Target, a CENP-V/GFA domain-containing protein: MTTGRCLCGKTTWRFEGEPTWQCYCHCDDCRRNCAAPVVGWLGVPLRSFQWTGTTPRIFNSSPGVRRHFCGECGSPIGFEADHYAGGMHLYAGSRDAPETFAPQFHVNWPERLPSLTLFDDLPKYQRTLLYAPEDLSSYRG

Starting design, a 74-residue minibinder: GLSLFNKHVVQMVKDFLEVYEDDPGTKGIQELYQQLLKATTDEEANPIIEQIEKKRREFVARKRASGDLEENNN

Structure prediction before any mutation:
């Protein structure tokens, strides 16, 4: 079982089992939403997920997209999309025991900031979850 | 074999189809998903995944237009 919270502790969550995936996202939306150079994500089955504290507020950034944030402290917490129905997507920075975050790949790699230096051997993808690793070969080295 | 990335995409499609398991509007997606389960390389999987993504977006757009999906507008 994994748990997490916002900065002030009023919005809390839990999920059972393992995340479906864990990754880094380098896209501009993530940078703006979190005021961070790169953002960690946990993808989990919605059926395994529960809000356990105060229900977060929702910002509809585009049709069918729900961005969850704590109404008290503003912490961004989660993302749902109708075209990804059945999944809850959590910012890994909201996880209790943050040292357990184990990212498996990077997405939106071309949008990464030049000031950010990463030396891991994880696969780097050009855009979101739609591309295979060979689509990234042109800039992996 | 499929990359770790594409294995996760397969699971996300499965989760989507479970949400809409009885909806006949997903028939095209279900058929593509069965083809995807047979793919053994990313080269085989990627074109199928692209078609699934397009159809998922079209399906949810139709559901929203018909009023079957609500937006939170706060």
């Amino acid at each position: 079982m994994t748990t997490g919270r916002c900065l002030c502790g009023k919005t809390t969550w839990r999920f059972e089992g393992e995340p479906t995936w864990q990754c880094y996202c380098h896209c501009d939306d993530c940078r703006r939403n979190c005021a961070a150079p790169v953002v960690g994500w946990l993808g989990v089955p919605l059926r395994s997920f529960q809000w356990t504290g105060t229900t977060p507020r929702i910002f509809n950034s585009s049709p069918g997209v729900r961005r969850h944030f704590c109404g008290e402290c503003g912490s961004p917490i989660g993302f749902e999309a109708d075209h990804y129905a059945g999944g809850m997507h959590l910012y890994a920075g909201s996880r209790d025991a943050p040292e357990t975050f184990a990212p498996q790949f990077h997405v939106n790699w071309p949008e990464r900031l030049p000031s950010l230096t990463l030396f891991d051997d994880l696969p780097k993808y050009q855009r979101t979850l739609l591309y295979a690793p060979e689509d990234l070969s042109s800039y992996r080295g | 074999g499929l990359s770790l990335f594409n294995k996760h995409v397969v699971q996300m499609v499965k989760d989507f189809l479970e949400v809409y398991e009885d909806d006949p509007g997903t028939k095209g997606i279900q058929e593509l998903y069965q083809q995807l389960l047979k793919a053994t390389t990313d080269e085989e999987a990627n074109p199928i995944i692209e078609q699934i993504e397009k159809k998922r977006r079209e399906f949810v757009a139709r559901k929203r237009a018909s009023g079957d999906l609500e937006e939170n507008n706060n």

The site consists mostly of target loops, with Thr20 and Trp21 on a strand and Arg47 on a helix. Binder helix 1 sets Phe5 among target Phe105, Val107, Tyr125, Thr128 and Leu129, runs past Trp21, and reaches Ala85 and Arg47. Binder helix 3 meets the target loop at Asp82, His83 and Tyr84. All structures here are predicted, and every verdict on binding is computed from them, not measured. Each design is compared with its parent, the best design up to that point.

## Design 1: Asp15 and Asn46

Introduce Asp15 to Met and Asn46 to Tyr, and predicted binding stays about the same. Met15, on helix 1, trades a salt bridge with target Arg47 for contact with Pro45 and Gly86, while Tyr46, on helix 3, reaches target Leu136. The binder shifts, and its Met12 leaves target Trp21. Gains and losses may cancel, and the parent stays.

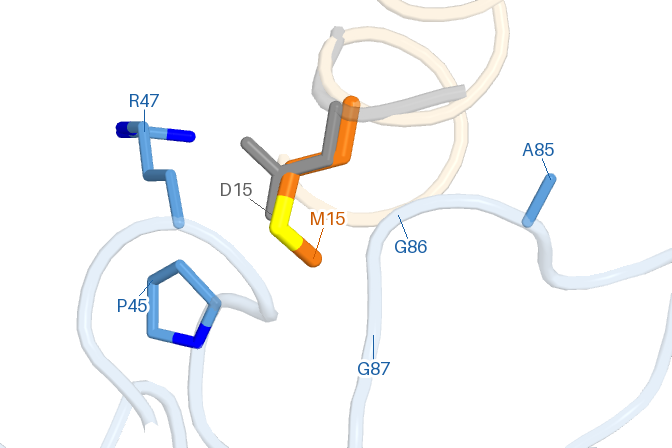
Asp15 to Met, with the old side chain gray, the new one orange, and target residues including Pro45, Arg47 and Gly86 blue. The close-ups each come from a single predicted structure, whose polar contacts are dashed; the discussion ignores those that don't recur across predictions.

## Design 2: Glu18 and Arg64

Glu18 to Val with Arg64 to Gln makes predicted binding weaker. In the parent, Glu18 on helix 1 pairs with target Arg47, and Arg64 on helix 3 pairs with target Asp82. The neutral replacements only graze those partners. Losing the salt bridges probably explains the decline, though neither mutation is tested alone.

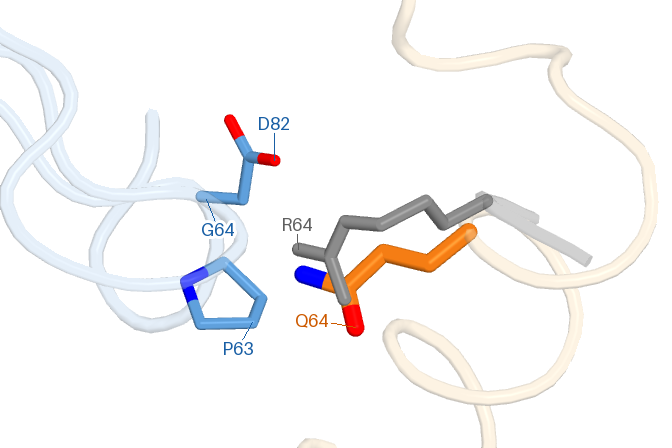
Arg64 to Gln, beside target Pro63, Gly64 and Asp82.

## Design 3: Phe16 and Glu50

For Phe16 to Trp and Glu50 to Tyr, the model expects binding to hold. Trp16 keeps helix 1 against target His83 and Ala85, adds Tyr84, and hydrogen bonds to the Asp82 backbone. Tyr50 finds target Tyr131, where the glutamate had no steady partner. The larger rings seem to fit without adding benefit, so neither is kept.

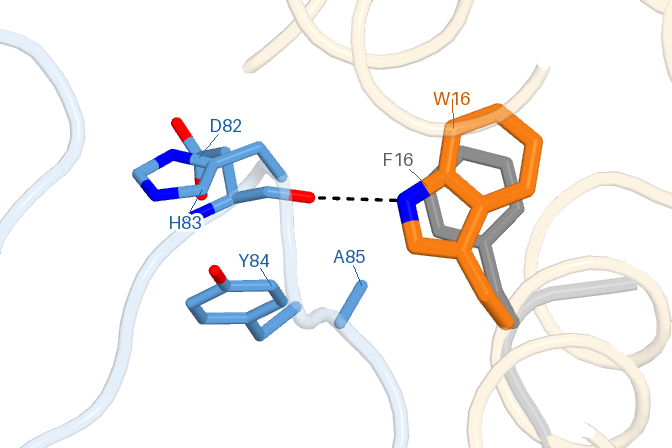
Phe16 to Trp, with the target loop from Asp82 to Ala85.

## Design 4: Ser3 and Phe16

If Ser3 to Arg and Phe16 to Leu are made, binding is predicted to be severely compromised. In the parent, Ser3 sits in the opening loop and just brushes target Tyr125, while Phe16 rests on target His83 and Ala85. The variant cannot be placed reliably on the target, so contacts cannot explain the result or separate the mutations.

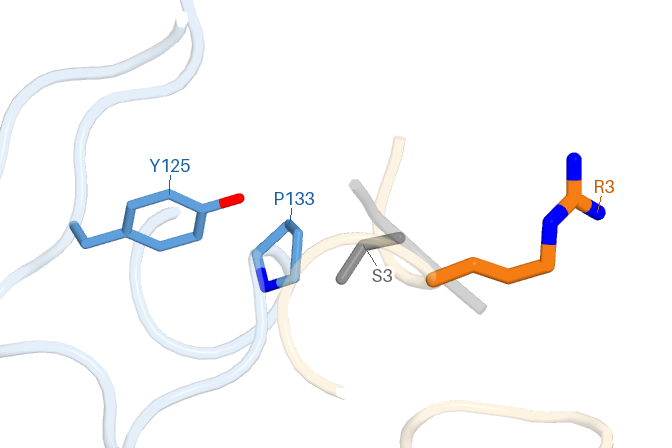
Ser3 to Arg, laid onto the parent's pose, with target Tyr125 and Pro133.

## Design 5: Val9 and Arg64

The variant carrying Val9 to Thr and Arg64 to Tyr is predicted to bind better than the parent. Tyr64 replaces the salt bridge to target Asp82 with a hydrogen bond and lies against that residue. Thr9, on helix 1, touches target Leu129 less than valine did. Tyrosine's combination of ring and hydroxyl may suit Asp82, but the credit belongs to the pair. Both are carried forward.

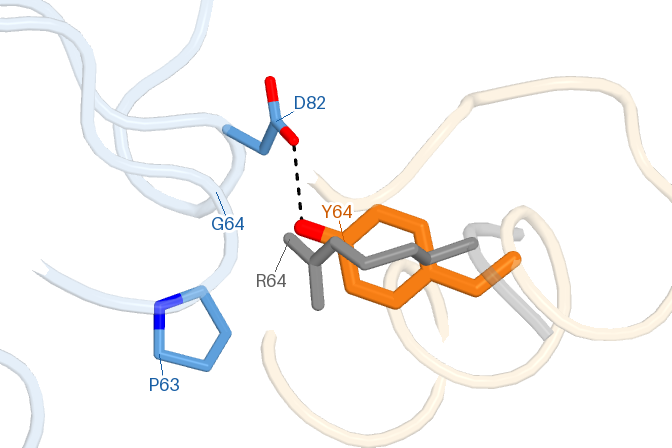
Arg64 to Tyr, near target Pro63, Gly64 and Asp82.

## Design 6: Arg56 and Tyr64

Computed against the parent, Arg56 to Asn with Tyr64 to Phe is strongly negative for binding. Asn56, on helix 3, keeps the hydrogen bond to the backbone of target His83 but leaves Tyr84. Phe64, lacking the hydroxyl, gives up target Asp82 for Pro63 and Gly64, and binder Phe16 loses target His83. As in design 2, losing a polar link to Asp82 is a plausible contributor.

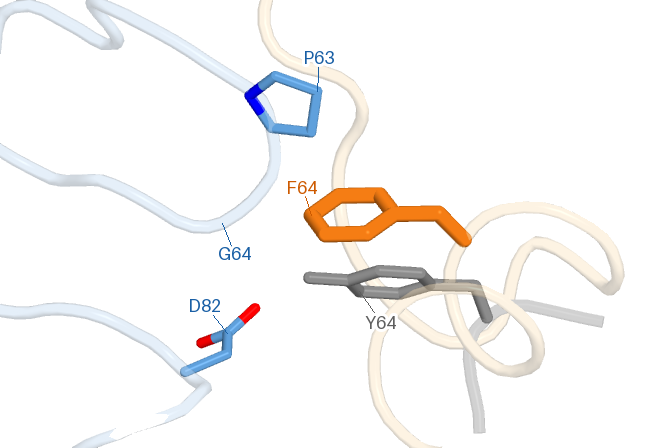
Tyr64 to Phe, with target Pro63, Gly64 and Asp82.

## Design 7: Phe5

Introduce Phe5 to Trp and the result is a decline in predicted binding. The indole keeps the parent's contacts with target Val107, Tyr125, Arg127, Thr128 and Leu129, and adds Ala132. The contacts alone do not explain the loss, though the bulkier ring may fit this patch less comfortably.

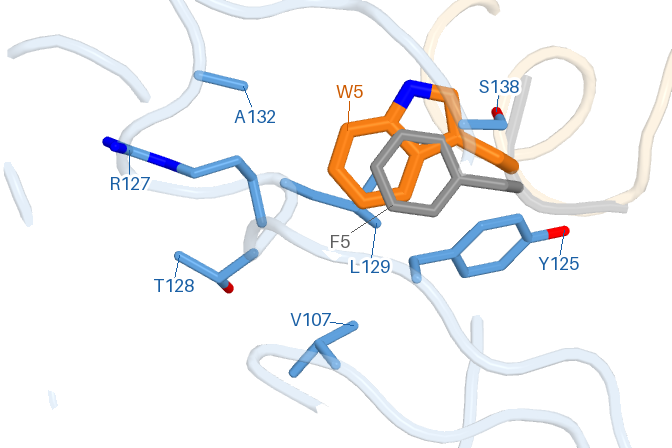
Phe5 to Trp, among target Val107, Tyr125, Arg127, Thr128, Leu129 and Ala132.

## Design 8: His8

His8 to Ala makes predicted binding stronger. On helix 1, histidine hydrogen bonds to target Gln104 and the Thr20 backbone and touches Trp21 and Phe105, whereas alanine keeps only Trp21. Binder Met12 and Arg56 now reach target Leu130, with Arg56 leaving Tyr84. A small side chain may let the helix settle better, and it avoids the cost of stripping water from a polar ring. Ala8 joins the parent.

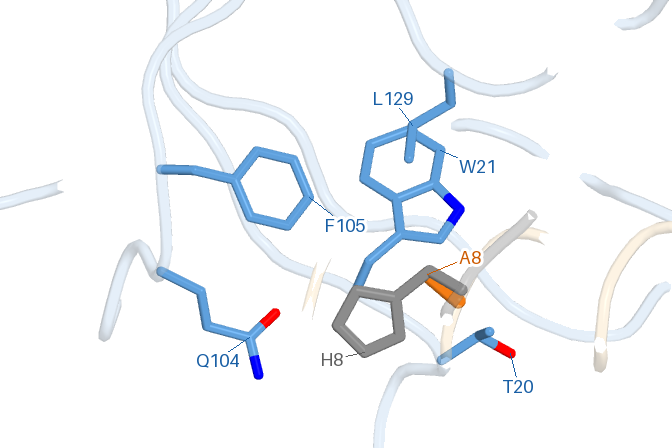
His8 to Ala, facing target Thr20, Trp21, Gln104 and Phe105.

## Design 9: Met12

For Met12 to Phe, the model expects binding to fall. At this helix 1 position, the ring keeps target Trp21 and Leu129 and gains His89, but loses Leu130. Binder Thr9 and Arg56 also lose that leucine, and binder Phe5 loses target Thr128. Flexible methionine probably adapts to this surface in a way a rigid ring cannot.

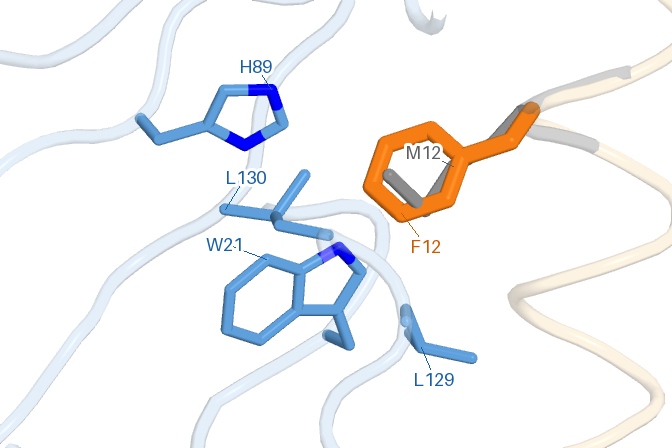
Met12 to Phe, with target Trp21, His89, Leu129 and Leu130.

## Design 10: Phe5 and Glu18

With Phe5 to Tyr and Glu18 to Asp, binding is expected to be essentially untouched. Tyr5 keeps the phenylalanine's contacts and adds hydrogen bonds to the backbone of target Thr128 and Tyr131. The shorter Asp18 loses the salt bridge to target Arg47. Either the effects offset each other or both are small, and the parent is unchanged.

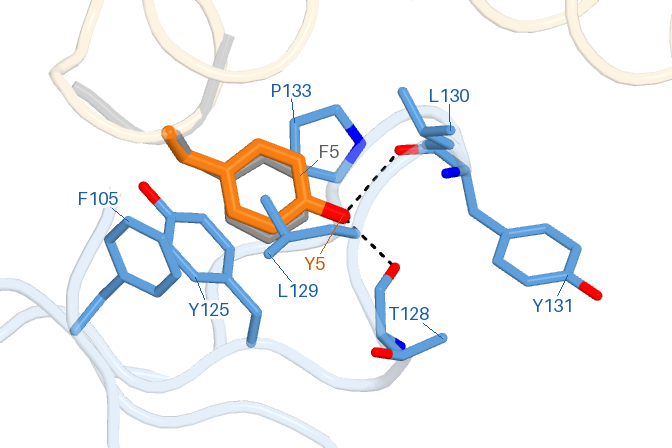
Phe5 to Tyr, among target Phe105, Tyr125, Thr128, Leu129, Tyr131 and Pro133.

## Design 11: Val19 and Val60

The variant with Val19 to Ala and Val60 to Asn is predicted to bind far worse than the parent. Ala19, on helix 1, still touches target Ala85. On helix 3, binder Asn60 exchanges valine's contact with target Asp82 for a hydrogen bond to His83. The binder shifts, and its loop residues Leu69 and Glu71 come away from target Asp82, Pro63 and Gly64. One or both valines may help seat the helices.

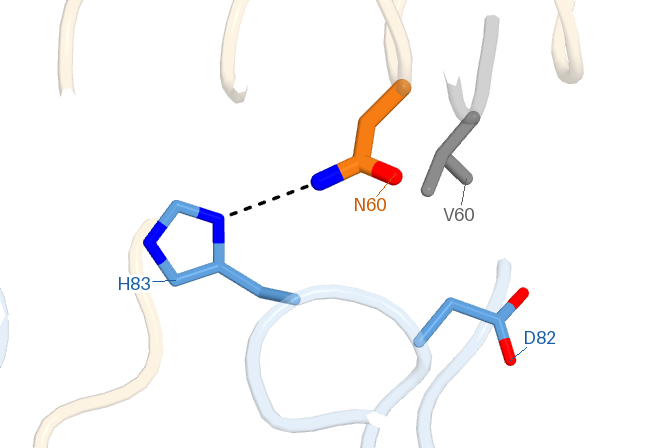
Val60 to Asn, beside target Asp82 and His83.

## Design 12: Phe5 and Phe16

Phe5 to Ser with Phe16 to Ala is computed to be strongly negative for binding. Ser5 keeps only target Tyr125, losing Phe105, Thr128, Leu129 and Pro133. Ala16 still touches target Ala85, but the hydrogen bond between their backbones is gone. Removing both rings strips much of the nonpolar surface from helix 1, which likely accounts for the large drop.

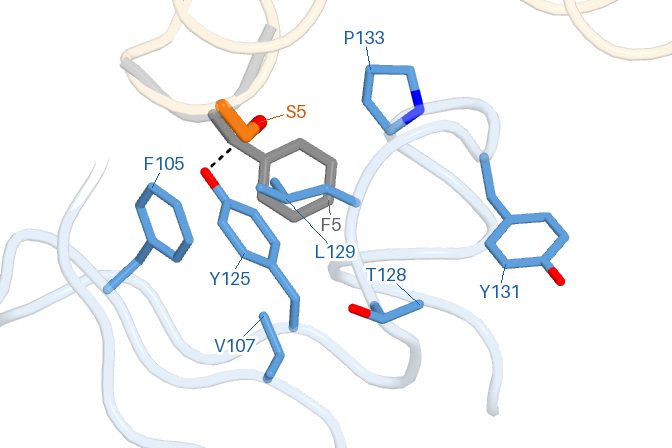
Phe5 to Ser, with target Phe105, Tyr125, Thr128, Leu129 and Pro133.

## Design 13: Arg56 and Glu71

Introduce Arg56 to Pro and Glu71 to Pro, and predicted binding improves. Pro56 rests against target His83, giving up arginine's hydrogen bond there and its contact with Leu130. Pro71 preserves the loop's contact with target Pro63 and its backbone bond to Gly64. Meanwhile, binder Glu53 gains a salt bridge to target Arg127 and a hydrogen bond to the Ala132 backbone.

Proline usually disturbs a helix, but here it may reshape helix 3 usefully, while the other proline may stiffen the loop. Their contributions are not separated, and both are carried forward.

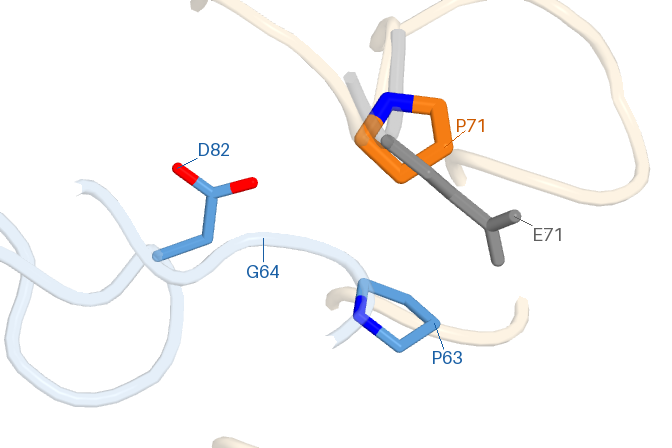
Glu71 to Pro, near target Pro63, Gly64 and Asp82.

## Design 14: Arg57 and Asn72

Arg57 to Met with Asn72 to Ser weakens predicted binding. Met57, on helix 3, still touches target His83 and reaches Leu136, but loses arginine's hydrogen bond to the histidine. In the loop, Ser72 stays with target Asn60 through a backbone hydrogen bond. Binder Phe5 and Asn46 also lose target Pro133, so the cost may extend beyond the missing His83 bond.

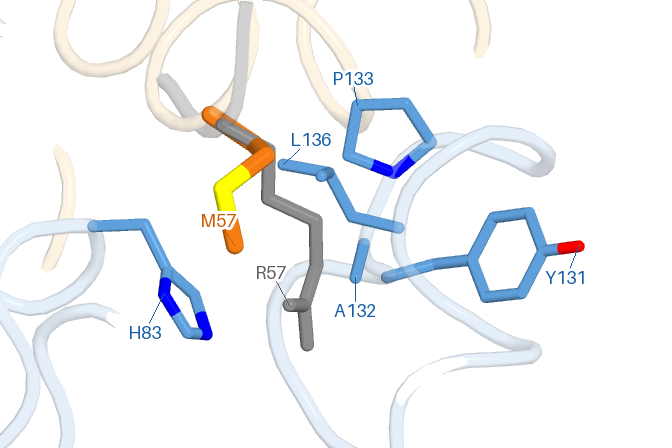
Arg57 to Met, with target His83, Pro133 and Leu136.

## Design 15: Glu53 and Asn73

For Glu53 to Trp and Asn73 to Gln, the model expects little change in binding. Trp53 exchanges polar links to target Arg127 and Ala132 for nonpolar contact along Leu130, Tyr131 and Ala132. Gln73 loses the loop's backbone hydrogen bond to target Asn60, and binder Arg57 loses its bond to target His83. The new packing may roughly repay these losses, and the parent stays.

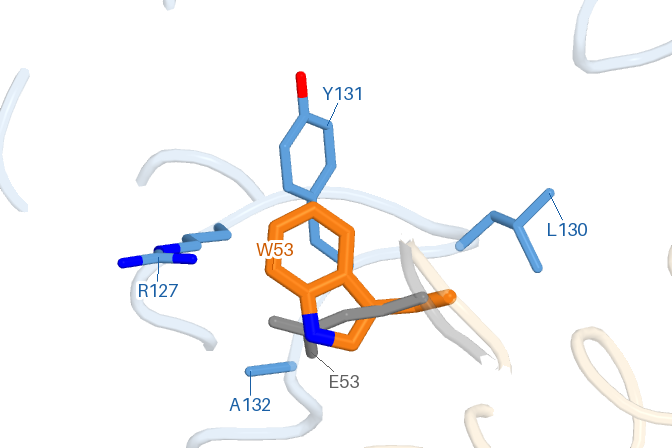
Glu53 to Trp, beside target Arg127, Leu130, Tyr131 and Ala132.

## Design 16: Ala8 and Leu69

If Ala8 to Val and Leu69 to Arg are made, binding is expected to suffer. Val8 still meets target Trp21, but binder Gln11 and Met12 lose target Thr20 and Trp21 respectively, as though the branched side chain props helix 1 away. In the loop, Arg69 finds no steady partner where leucine lay against target Asp82, despite the complementary charge. Either mutation could be responsible.

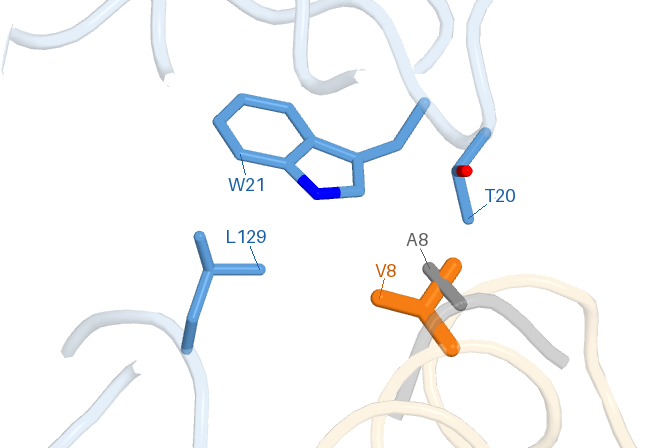
Ala8 to Val, facing target Thr20, Trp21 and Leu129.

## Design 17: Phe5 and Glu53

The variant with Phe5 to Gly and Glu53 to Asp is predicted to bind worse than the parent. Gly5 offers only a backbone hydrogen bond to target Tyr125 in place of the ring's broad contact. Asp53 stays against target Tyr131 but seems too short to keep the links to Arg127 and Ala132. Binder Leu4 picks up target Phe105, which may cover part of the vacated patch. Neither mutation is kept.

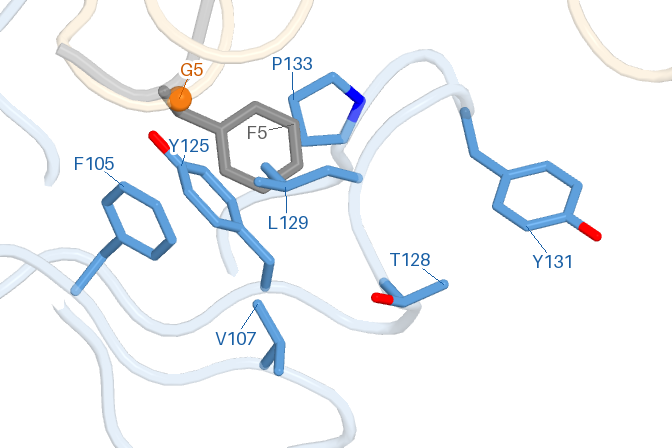
Phe5 to Gly, among target Phe105, Tyr125, Thr128, Leu129 and Pro133.

## The overall best and what the target wants

Design 13 ranks highest, with a confidently modelled interface and far better predicted binding than the start. It carries His8 to Ala, Val9 to Thr, Arg56 to Pro, Arg64 to Tyr and Glu71 to Pro.

Final sequence: GLSLFNKATVQMVKDFLEVYEDDPGTKGIQELYQQLLKATTDEEANPIIEQIEKKPREFVARKYASGDLEPNNN

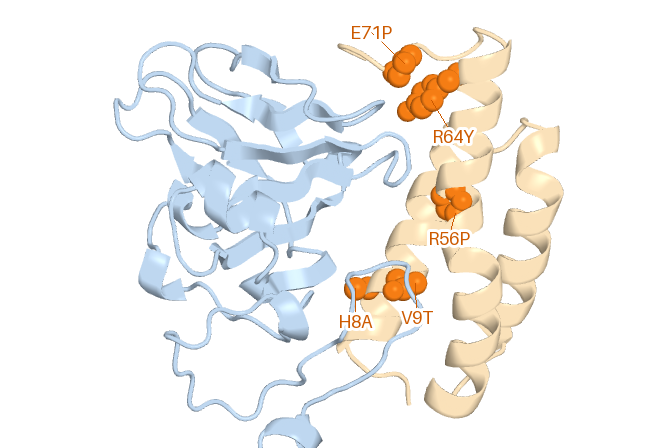
The whole final complex, with the target pale blue, the binder pale orange, and side chains that differ from the start as orange spheres.

On binder helix 1, the predictions favor nonpolar side chains of well-matched size. Position 5 suits phenylalanine, or possibly tyrosine, against target Phe105, Tyr125 and Leu129. Tryptophan does worse there, as do the designs containing serine or glycine. Beside target Trp21, alanine is preferred to histidine at position 8, and methionine to phenylalanine at position 12. Position 16 appears to need an aromatic ring against target His83 and Ala85, although that evidence comes from paired mutations. Binder Asp15 and Glu18 complement target Arg47, but each salt bridge is lost in a design that holds level.

On helix 3 and the following loop, the predictions favor Tyr64 hydrogen bonding to target Asp82, with nonpolar Val60 and Leu69 alongside, and Arg57 bonding to target His83. Prolines at 56 and 71 are favored as a pair. Position 53 accommodates either glutamate reaching target Arg127 or tryptophan lying along the same target loop.

The predictions argue against adding bulk at positions 8 and 12, removing the rings at 5 and 16, or leaving position 64 without a polar link to target Asp82. Extra contacts alone are a poor guide at this site, where a mutation is best judged by how the rest of the interface sits after it.